# Mutating a nanobody against a bacterial LytTR-type protein

The target is a bacterial HTH LytTR-type domain-containing protein.

Target sequence: MSSKVLIISNANELVRVKPERIVYVESDGNYSTMVLHDKTEHVFTMNLAHCQQMMEDQLGKEAMTFIRIGKSLIVNRAYIFKINVNKQQLVMSNMEVNQAFTLQASKEALKQLKTLIESEKEGKL

Starting nanobody, numbered sequentially: QVQLQESGGGLVQAGGSLRLSCAASGSVISKGNVTWYRQAPGKQREWVATMDVLALTFYASSVEGRFTLSRDNAKNTVYLQMNSLKPEDTAVYYCNLLTRSGKYWGQGTQVTVSS

A model of the two together, with the target as the first chain:
């Protein structure tokens, strides 16, 4: 079931992407930018709440790989490399290509994310 | 299998309040995203609100400021507090739980708001 793809379509364009290639989605409120593992970007006219619902509708349980961080980010759990709460920094890394993506998020959001990841390591999933 | 049961629907006058409950079998309500949807007769199902696995809440613009999600982990239940109800809120409300193991639906509870 890892063969699912996410389809983003409007009147002029269709984008087809495997969820594994998505590192994060960032929004400015009206537009979202999807950033892929090769740093390719796709901009679309959808807020993050709608984007999250689209992912759940199309991907089912695979959508749980994506975690909303605050109001402006959805991140792929599989790419989380480093969390620095004091610096408000989240580092995402592509293991297959030595690339890193450094994101900003609130201390509160990063504390919650860190706790979630720690609980998974202890086998609480 | 996880089973969900919604309750708390009913008939209420415009401006009134209701609290819906979504109770899950087992201790799983905090392990996934809990979403409320609603469907009015002849209309497509509409997203209402989500509490995610980090307990962050998100609301459709039509309900933001009027509806509030909360969770009681001991009772394995998510609540949707609906205030300042409008006739447009009339629908069957469905609870959905999305976890890493699957997506689960309740049977729905009817909410009717009279003018």
């Amino acid at each position: 079931m890892s063969s699912k793809v996410l389809i983003i379509s409007n009147a002029n364009e269709l984008v087809r992407v495997k969820p594994e290639r998505i590192v994060y989605v960032e929004s400015d409120g009206n537009y979202s930018t999807m950033v892929l593992h090769d740093k390719t970007e796709h901009v679309f006219t959808m807020n993050l709440a709608h984007c999250q619902q689209m992912m759940e509708d199309q991907l089912g349980k695979e959508a749980m790989t994506f975690i909303r961080i605050g109001k402006s980010l959805i991140v792929n759990r599989a790419y989380i490399f480093k969390i620095n709460v004091n610096k408000q920094q989240l580092v995402m890394s592509n293991m297959e290509v030595n690339q890193a993506f450094t994101l900003q998020a609130s201390k509160e959001a990063l504390k919650q994310l860190k706790t979630l990841i720690e609980s998974e390591k202890e086998g609480k999933l | 299998q996880v089973q969900l049961q919604e309750s708390g629907g009913g008939l209420v006058q415009a401006g009134g309040s209701l609290r819906l409950s979504c109770a899950a079998s087992g201790s799983v309500i905090s392990k996934g995203n809990v979403t409320w949807y609603r469907q009015a007769p002849g209309k497509q199902r509409e997203w209402v609100a989500t509490m995610d696995v980090l307990a962050l809440t998100f609301y459709a613009s039509s309900v933001e400021g009027r509806f509030t999600l909360s969770r009681d982990n001991a009772k394995n239940t998510v609540y949707l507090q609906m205030n300042s109800l409008k006739p447009e809120d009339t629908a069957v409300y469905y609870c959905n739980l999305l976890t890493r193991s699957g997506k689960y639906w309740g049977q729905g509870t009817q909410v009717t708001v009279s003018s």

Every structure and effect here comes from a computer model's assessment of the interface, not from measurement.

## 1. A55G+F58R+L98M

In the nanobody's CDR2 loop, A55 has no stable contact and F58 rests against target R68. In CDR3, L98 touches target E56, G60, K61 and M64. Does A55G+F58R+L98M improve recognition of the target?

Prediction: Yes, recognition improves, and this design becomes the template for further mutations.

R58 lies against target A49 and Q52, hydrogen-bonds to Q52 and Q53, and forms a salt bridge with E56. M98 keeps the leucine's partners except E56, and G55 stays unengaged. Elsewhere, binder D52 gains a hydrogen bond to target Q52, L56 meets target R68, R100 meets target R77, and V53 leaves target M64. The new arginine's polar network plausibly drives the gain, though the mutations are not separated.

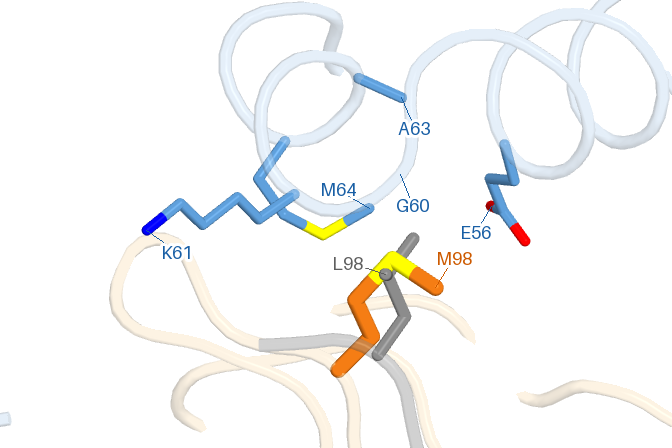
L98M near target E56, G60, K61 and M64, with the old side chain gray, the new one orange and the target blue. Each close-up shows one of several predicted models, with close polar atoms joined by dashes; the text counts only contacts that most of the models share.

## 2. R58S+T99E+G102Q

Binder R58 holds that polar network, while T99 grazes target K61 and M64, and G102 grazes K61. Is the effect of R58S+T99E+G102Q on affinity positive, negative or null?

Prediction: Strongly negative.

No reliable binding pose emerges, so new contacts are unknown. Serine is probably too short to replace arginine's bonds, though the other mutations may contribute.

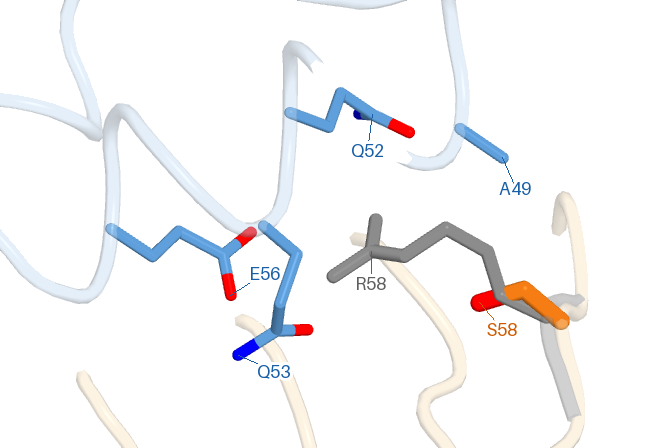
R58S overlaid on the template's pose, near target A49, Q52, Q53 and E56.

## 3. D52A+R58Y+G102D

Binder D52 and R58 both hydrogen-bond to target Q52, and G102 skims target K61. How does D52A+R58Y+G102D rate for affinity: positive, negative or null?

Prediction: Negative, most likely, and by a wide margin.

The model cannot place the nanobody reliably. Alanine's side chain cannot hydrogen-bond and tyrosine has no positive charge for target E56, so the network may unravel.

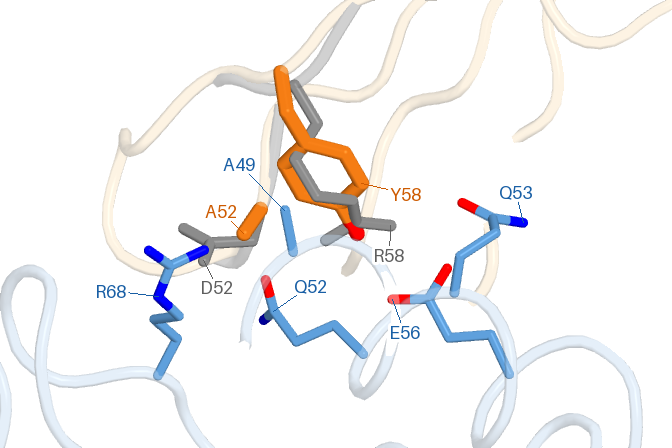
R58Y and D52A overlaid on the template's pose, near target Q52, Q53, E56 and R68.

## 4. D52L+S101K

Binder D52 bonds to target Q52, while S101 only brushes target K61. Is D52L+S101K harmful or helpful?

Prediction: Very harmful, apparently.

The complex becomes uncertain. Leucine forfeits a hydrogen bond, and lysine may be repelled by target K61; either could be responsible.

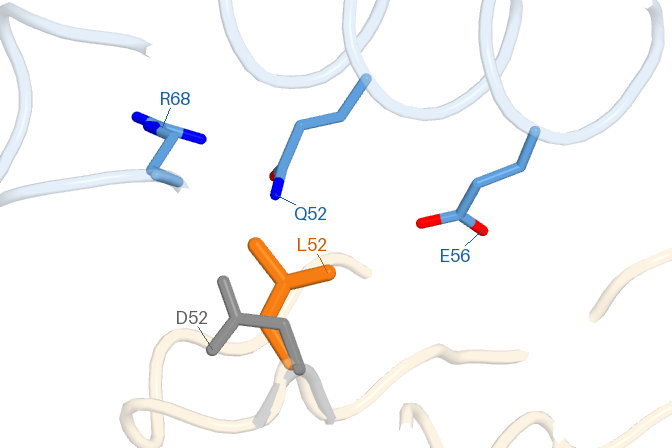
D52L overlaid on the template's pose, near target Q52, E56 and R68.

## 5. R100M

Binder R100 lies against target M64 and the like-charged R77, and forms a salt bridge with E120. What happens to binding if we go with R100M?

Prediction: Binding gets much weaker.

There is no dependable pose to inspect. Methionine is long but uncharged, which suggests that pairing with target E120 outweighs any repulsion from R77.

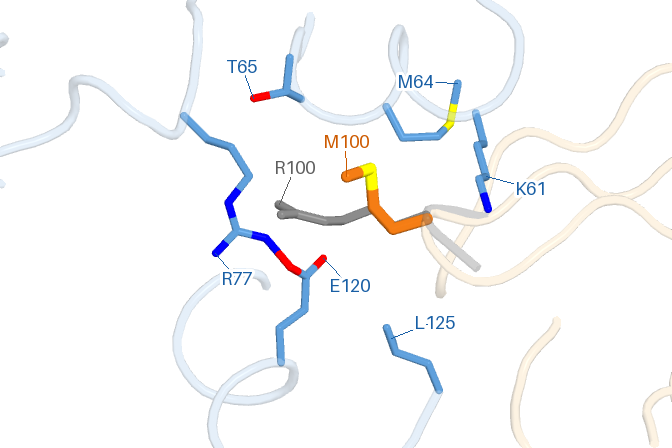
R100M overlaid on the template's pose, near target M64, R77 and E120.

## 6. L54F

Binder L54 nestles among target I67, Q112 and L116. Does L54F improve recognition of the target?

Prediction: No, recognition worsens sharply.

The new contacts cannot be trusted. Both side chains are hydrophobic, so shape is the likely problem: a rigid aromatic ring may not fit where leucine does.

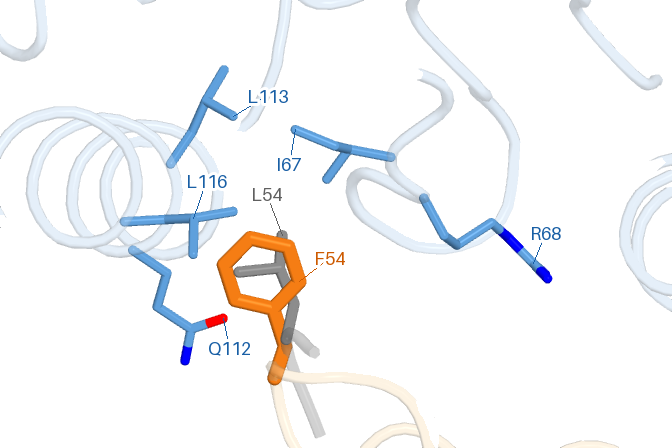
L54F beside target I67, Q112, L113 and L116.

## 7. D52G+V53L+S101N

Binder D52 bonds to target Q52, V53 leans on target L116, and S101 grazes target K61. Is the effect of D52G+V53L+S101N on affinity positive, negative or null?

Prediction: Heavily negative.

No convincing complex forms in the model. Glycine removes a hydrogen-bonding side chain and may loosen CDR2, while the larger leucine could crowd the interface.

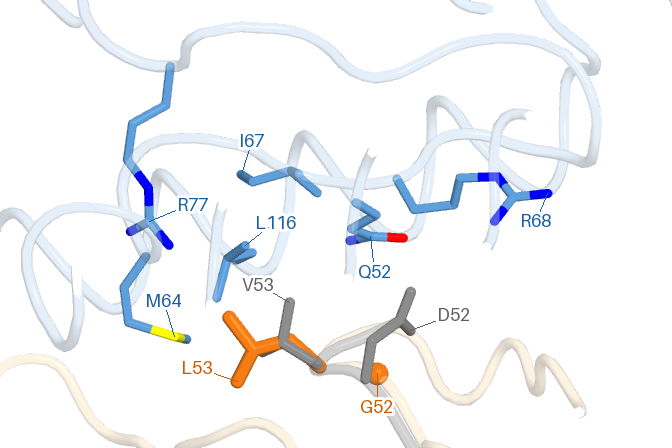
V53L and D52G near target Q52, M64, I67 and L116.

## 8. L56K

Binder L56 sits against target R68 and G70. Would you rate L56K as positive, negative or null for affinity?

Prediction: Most likely negative, and severely so.

The nanobody's placement becomes doubtful. A reasonable explanation is repulsion between the new lysine and target R68.

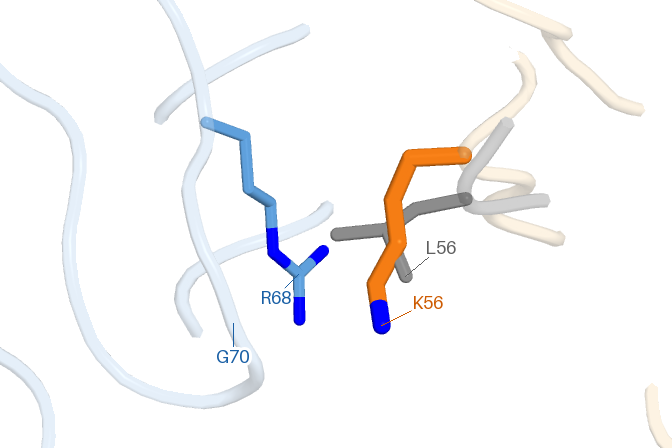
L56K beside target R68 and G70.

## 9. L54Y+R58Y+T99D

Binder L54 contacts target I67, Q112 and L116, R58 bonds to target Q52, Q53 and E56, and T99 skims target K61 and M64. Is L54Y+R58Y+T99D harmful or helpful?

Prediction: Apparently very harmful.

The pose is unresolved. An aromatic ring at binder position 54 already fares badly alone in design 6, and losing R58's salt bridge probably adds to the damage.

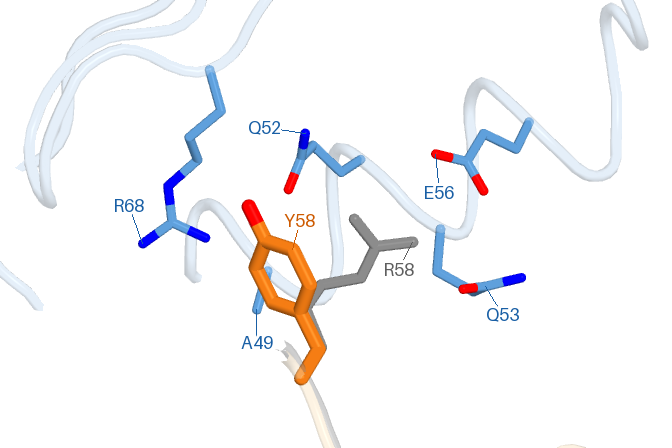
R58Y overlaid on the template's pose, near target A49, Q52, Q53 and E56.

## 10. N33E+D52L

Binder N33, in CDR1, hydrogen-bonds to target E56 and touches M64, while D52 bonds to target Q52. What happens to binding with N33E+D52L?

Prediction: It weakens greatly.

The model offers no trustworthy arrangement. Glutamate would put a negative charge beside target E56 in place of a hydrogen-bond donor, and leucine cannot keep the bond to Q52. Both may matter.

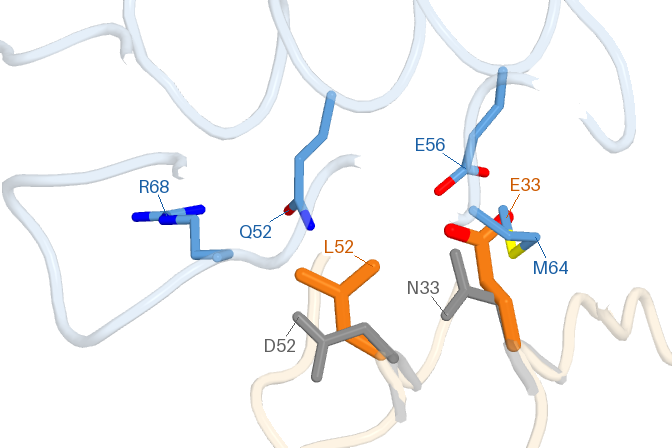
D52L and N33E overlaid on the template's pose, near target Q52, E56 and M64.

## 11. S30G+K103E

Neither S30 in the binder's CDR1 nor K103 in its CDR3 touches the target consistently. Does S30G+K103E confer better recognition?

Prediction: Yes, recognition improves, and this becomes the template.

G30 just brushes target L116, and E103 makes no lasting contact. The contacts do not explain the gain.

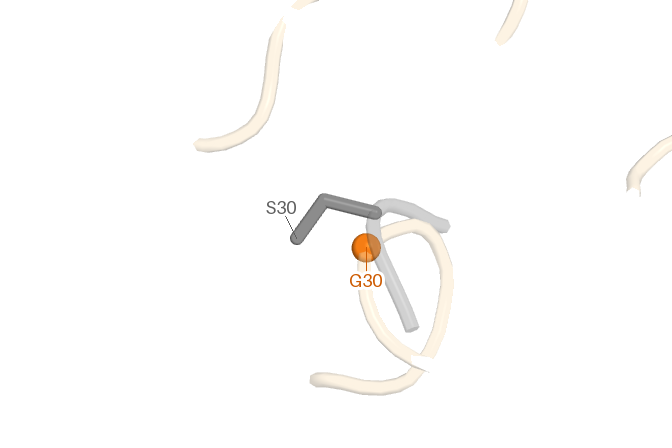
S30G, with no target residue close enough to draw.

## 12. N33G+V53A+R100S

Binder N33 bonds to target E56, V53 now touches target I67 and L116, and R100 pairs with target E120. Is the effect of N33G+V53A+R100S on affinity positive, negative or null?

Prediction: Strongly negative.

No credible pose remains. Trimming a contacting side chain from each CDR probably sacrifices polar bonds and hydrophobic packing together.

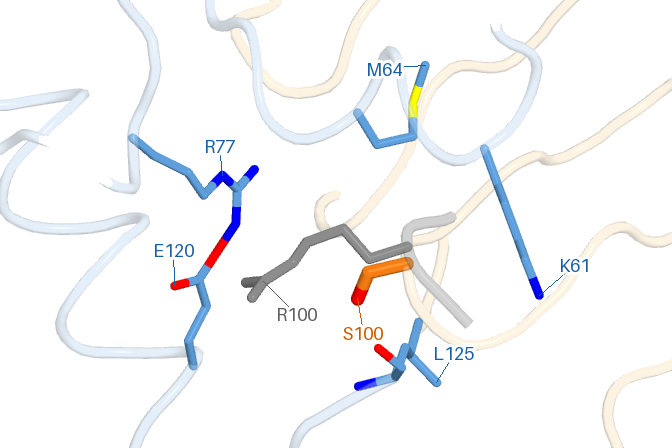
R100S overlaid on the template's pose, near target M64, R77 and E120.

## 13. L56G

In the current template, binder L56 rests on target R68. How does L56G rate for affinity: positive, negative or null?

Prediction: Positive, most likely. The mutation joins the template.

G56 has no persistent partner, so contacts do not account for the improvement; glycine may let CDR2 bend more comfortably. Since leucine appears dispensable, the trouble with L56K probably comes from adding lysine.

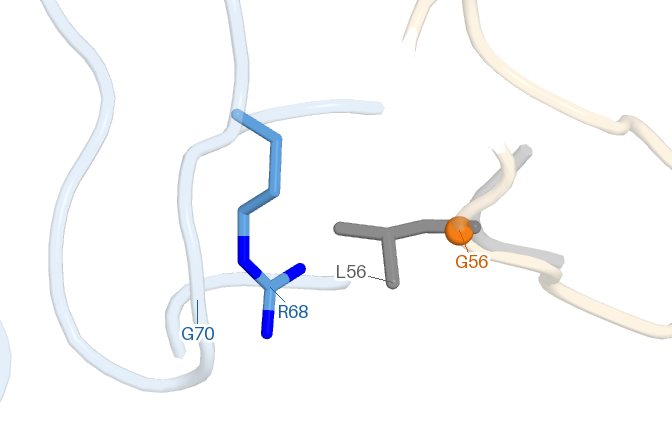
L56G beside target R68 and G70.

## 14. R58P

Binder R58 still touches target A49 and bonds to Q52, Q53 and E56. Is R58P harmful or helpful?

Prediction: Harmful, apparently. The template keeps R58.

P58 contacts target A49 and R68, but the arginine's polar bonds vanish, as does binder D52's bond to target Q52. Nanobody framework residues Y37 and W47 gain hydrogen bonds to target Q53, seemingly too little to compensate.

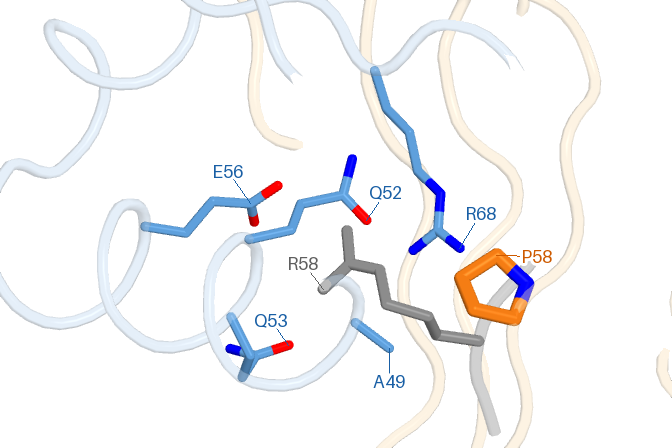
R58P near target A49, Q52, Q53, E56 and R68.

## 15. V53I+R58S+R100L

Binder V53 touches target I67 and L116, while R58 and R100 pair with target E56 and E120, respectively. What happens to binding if we choose V53I+R58S+R100L?

Prediction: Binding gets far weaker.

The complex is too uncertain to read. Removing both salt bridges is the likely cause, and isoleucine's own effect cannot be separated.

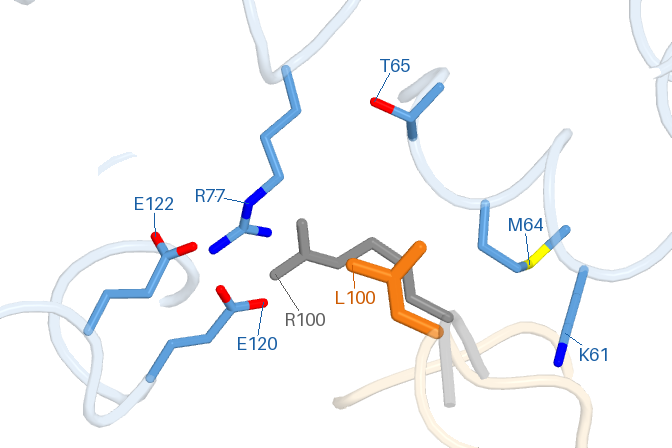
R100L overlaid on the template's pose, near target M64, R77 and E120.

## 16. D52N+R100G+S101R

Binder D52 bonds to target Q52, R100 pairs with target E120, and S101 lightly touches target K61. Does D52N+R100G+S101R improve recognition of the target?

Prediction: No, recognition worsens greatly.

The model settles on no reliable pose. An arginine one position along does not appear to replace R100, although D52N clouds that inference.

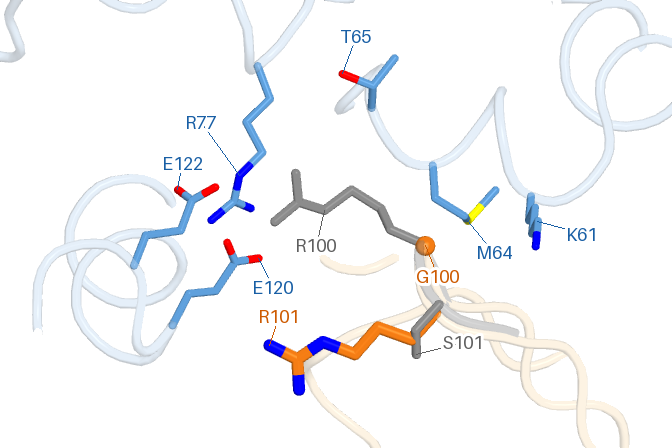
R100G and S101R overlaid on the template's pose, near target K61, M64, R77 and E120.

## What this target wants from a binder

The best is design 13, which carries S30G+A55G+L56G+F58R+L98M+K103E. It has a confidently modelled interface and is predicted to bind far better than the starting nanobody.

Final sequence: QVQLQESGGGLVQAGGSLRLSCAASGSVIGKGNVTWYRQAPGKQREWVATMDVLGGTRYASSVEGRFTLSRDNAKNTVYLQMNSLKPEDTAVYYCNLMTRSGEYWGQGTQVTVSS

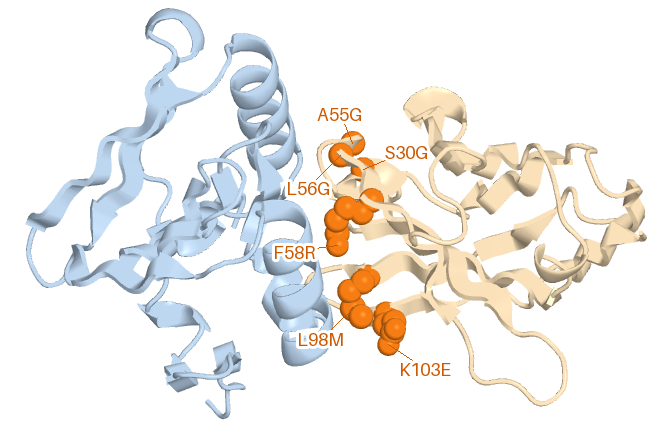
The final complex, with the target pale blue, the binder pale orange and side chains that differ from the start as orange spheres.

The predictions favor two binder arginines: R58 for target Q52, Q53 and E56, and R100 for target E120. They also favor aliphatic side chains against the target's hydrophobic residues, with V53 and L54 on target I67 and L116, and M98 on target M64. Short polar side chains at binder N33 and D52 supply hydrogen bonds to target E56 and Q52, while framework W47 rests on target Q53. Among these binder positions, the case is clearest for 54, 58 and 100, where single mutations isolate the effect.

At the interface's edge, the predictions prefer glycine at binder position 56. They argue against lysine there, an aromatic ring at 54 and the loss of either arginine. Replacing N33 or D52 also looks risky, though that evidence comes only from combined mutations.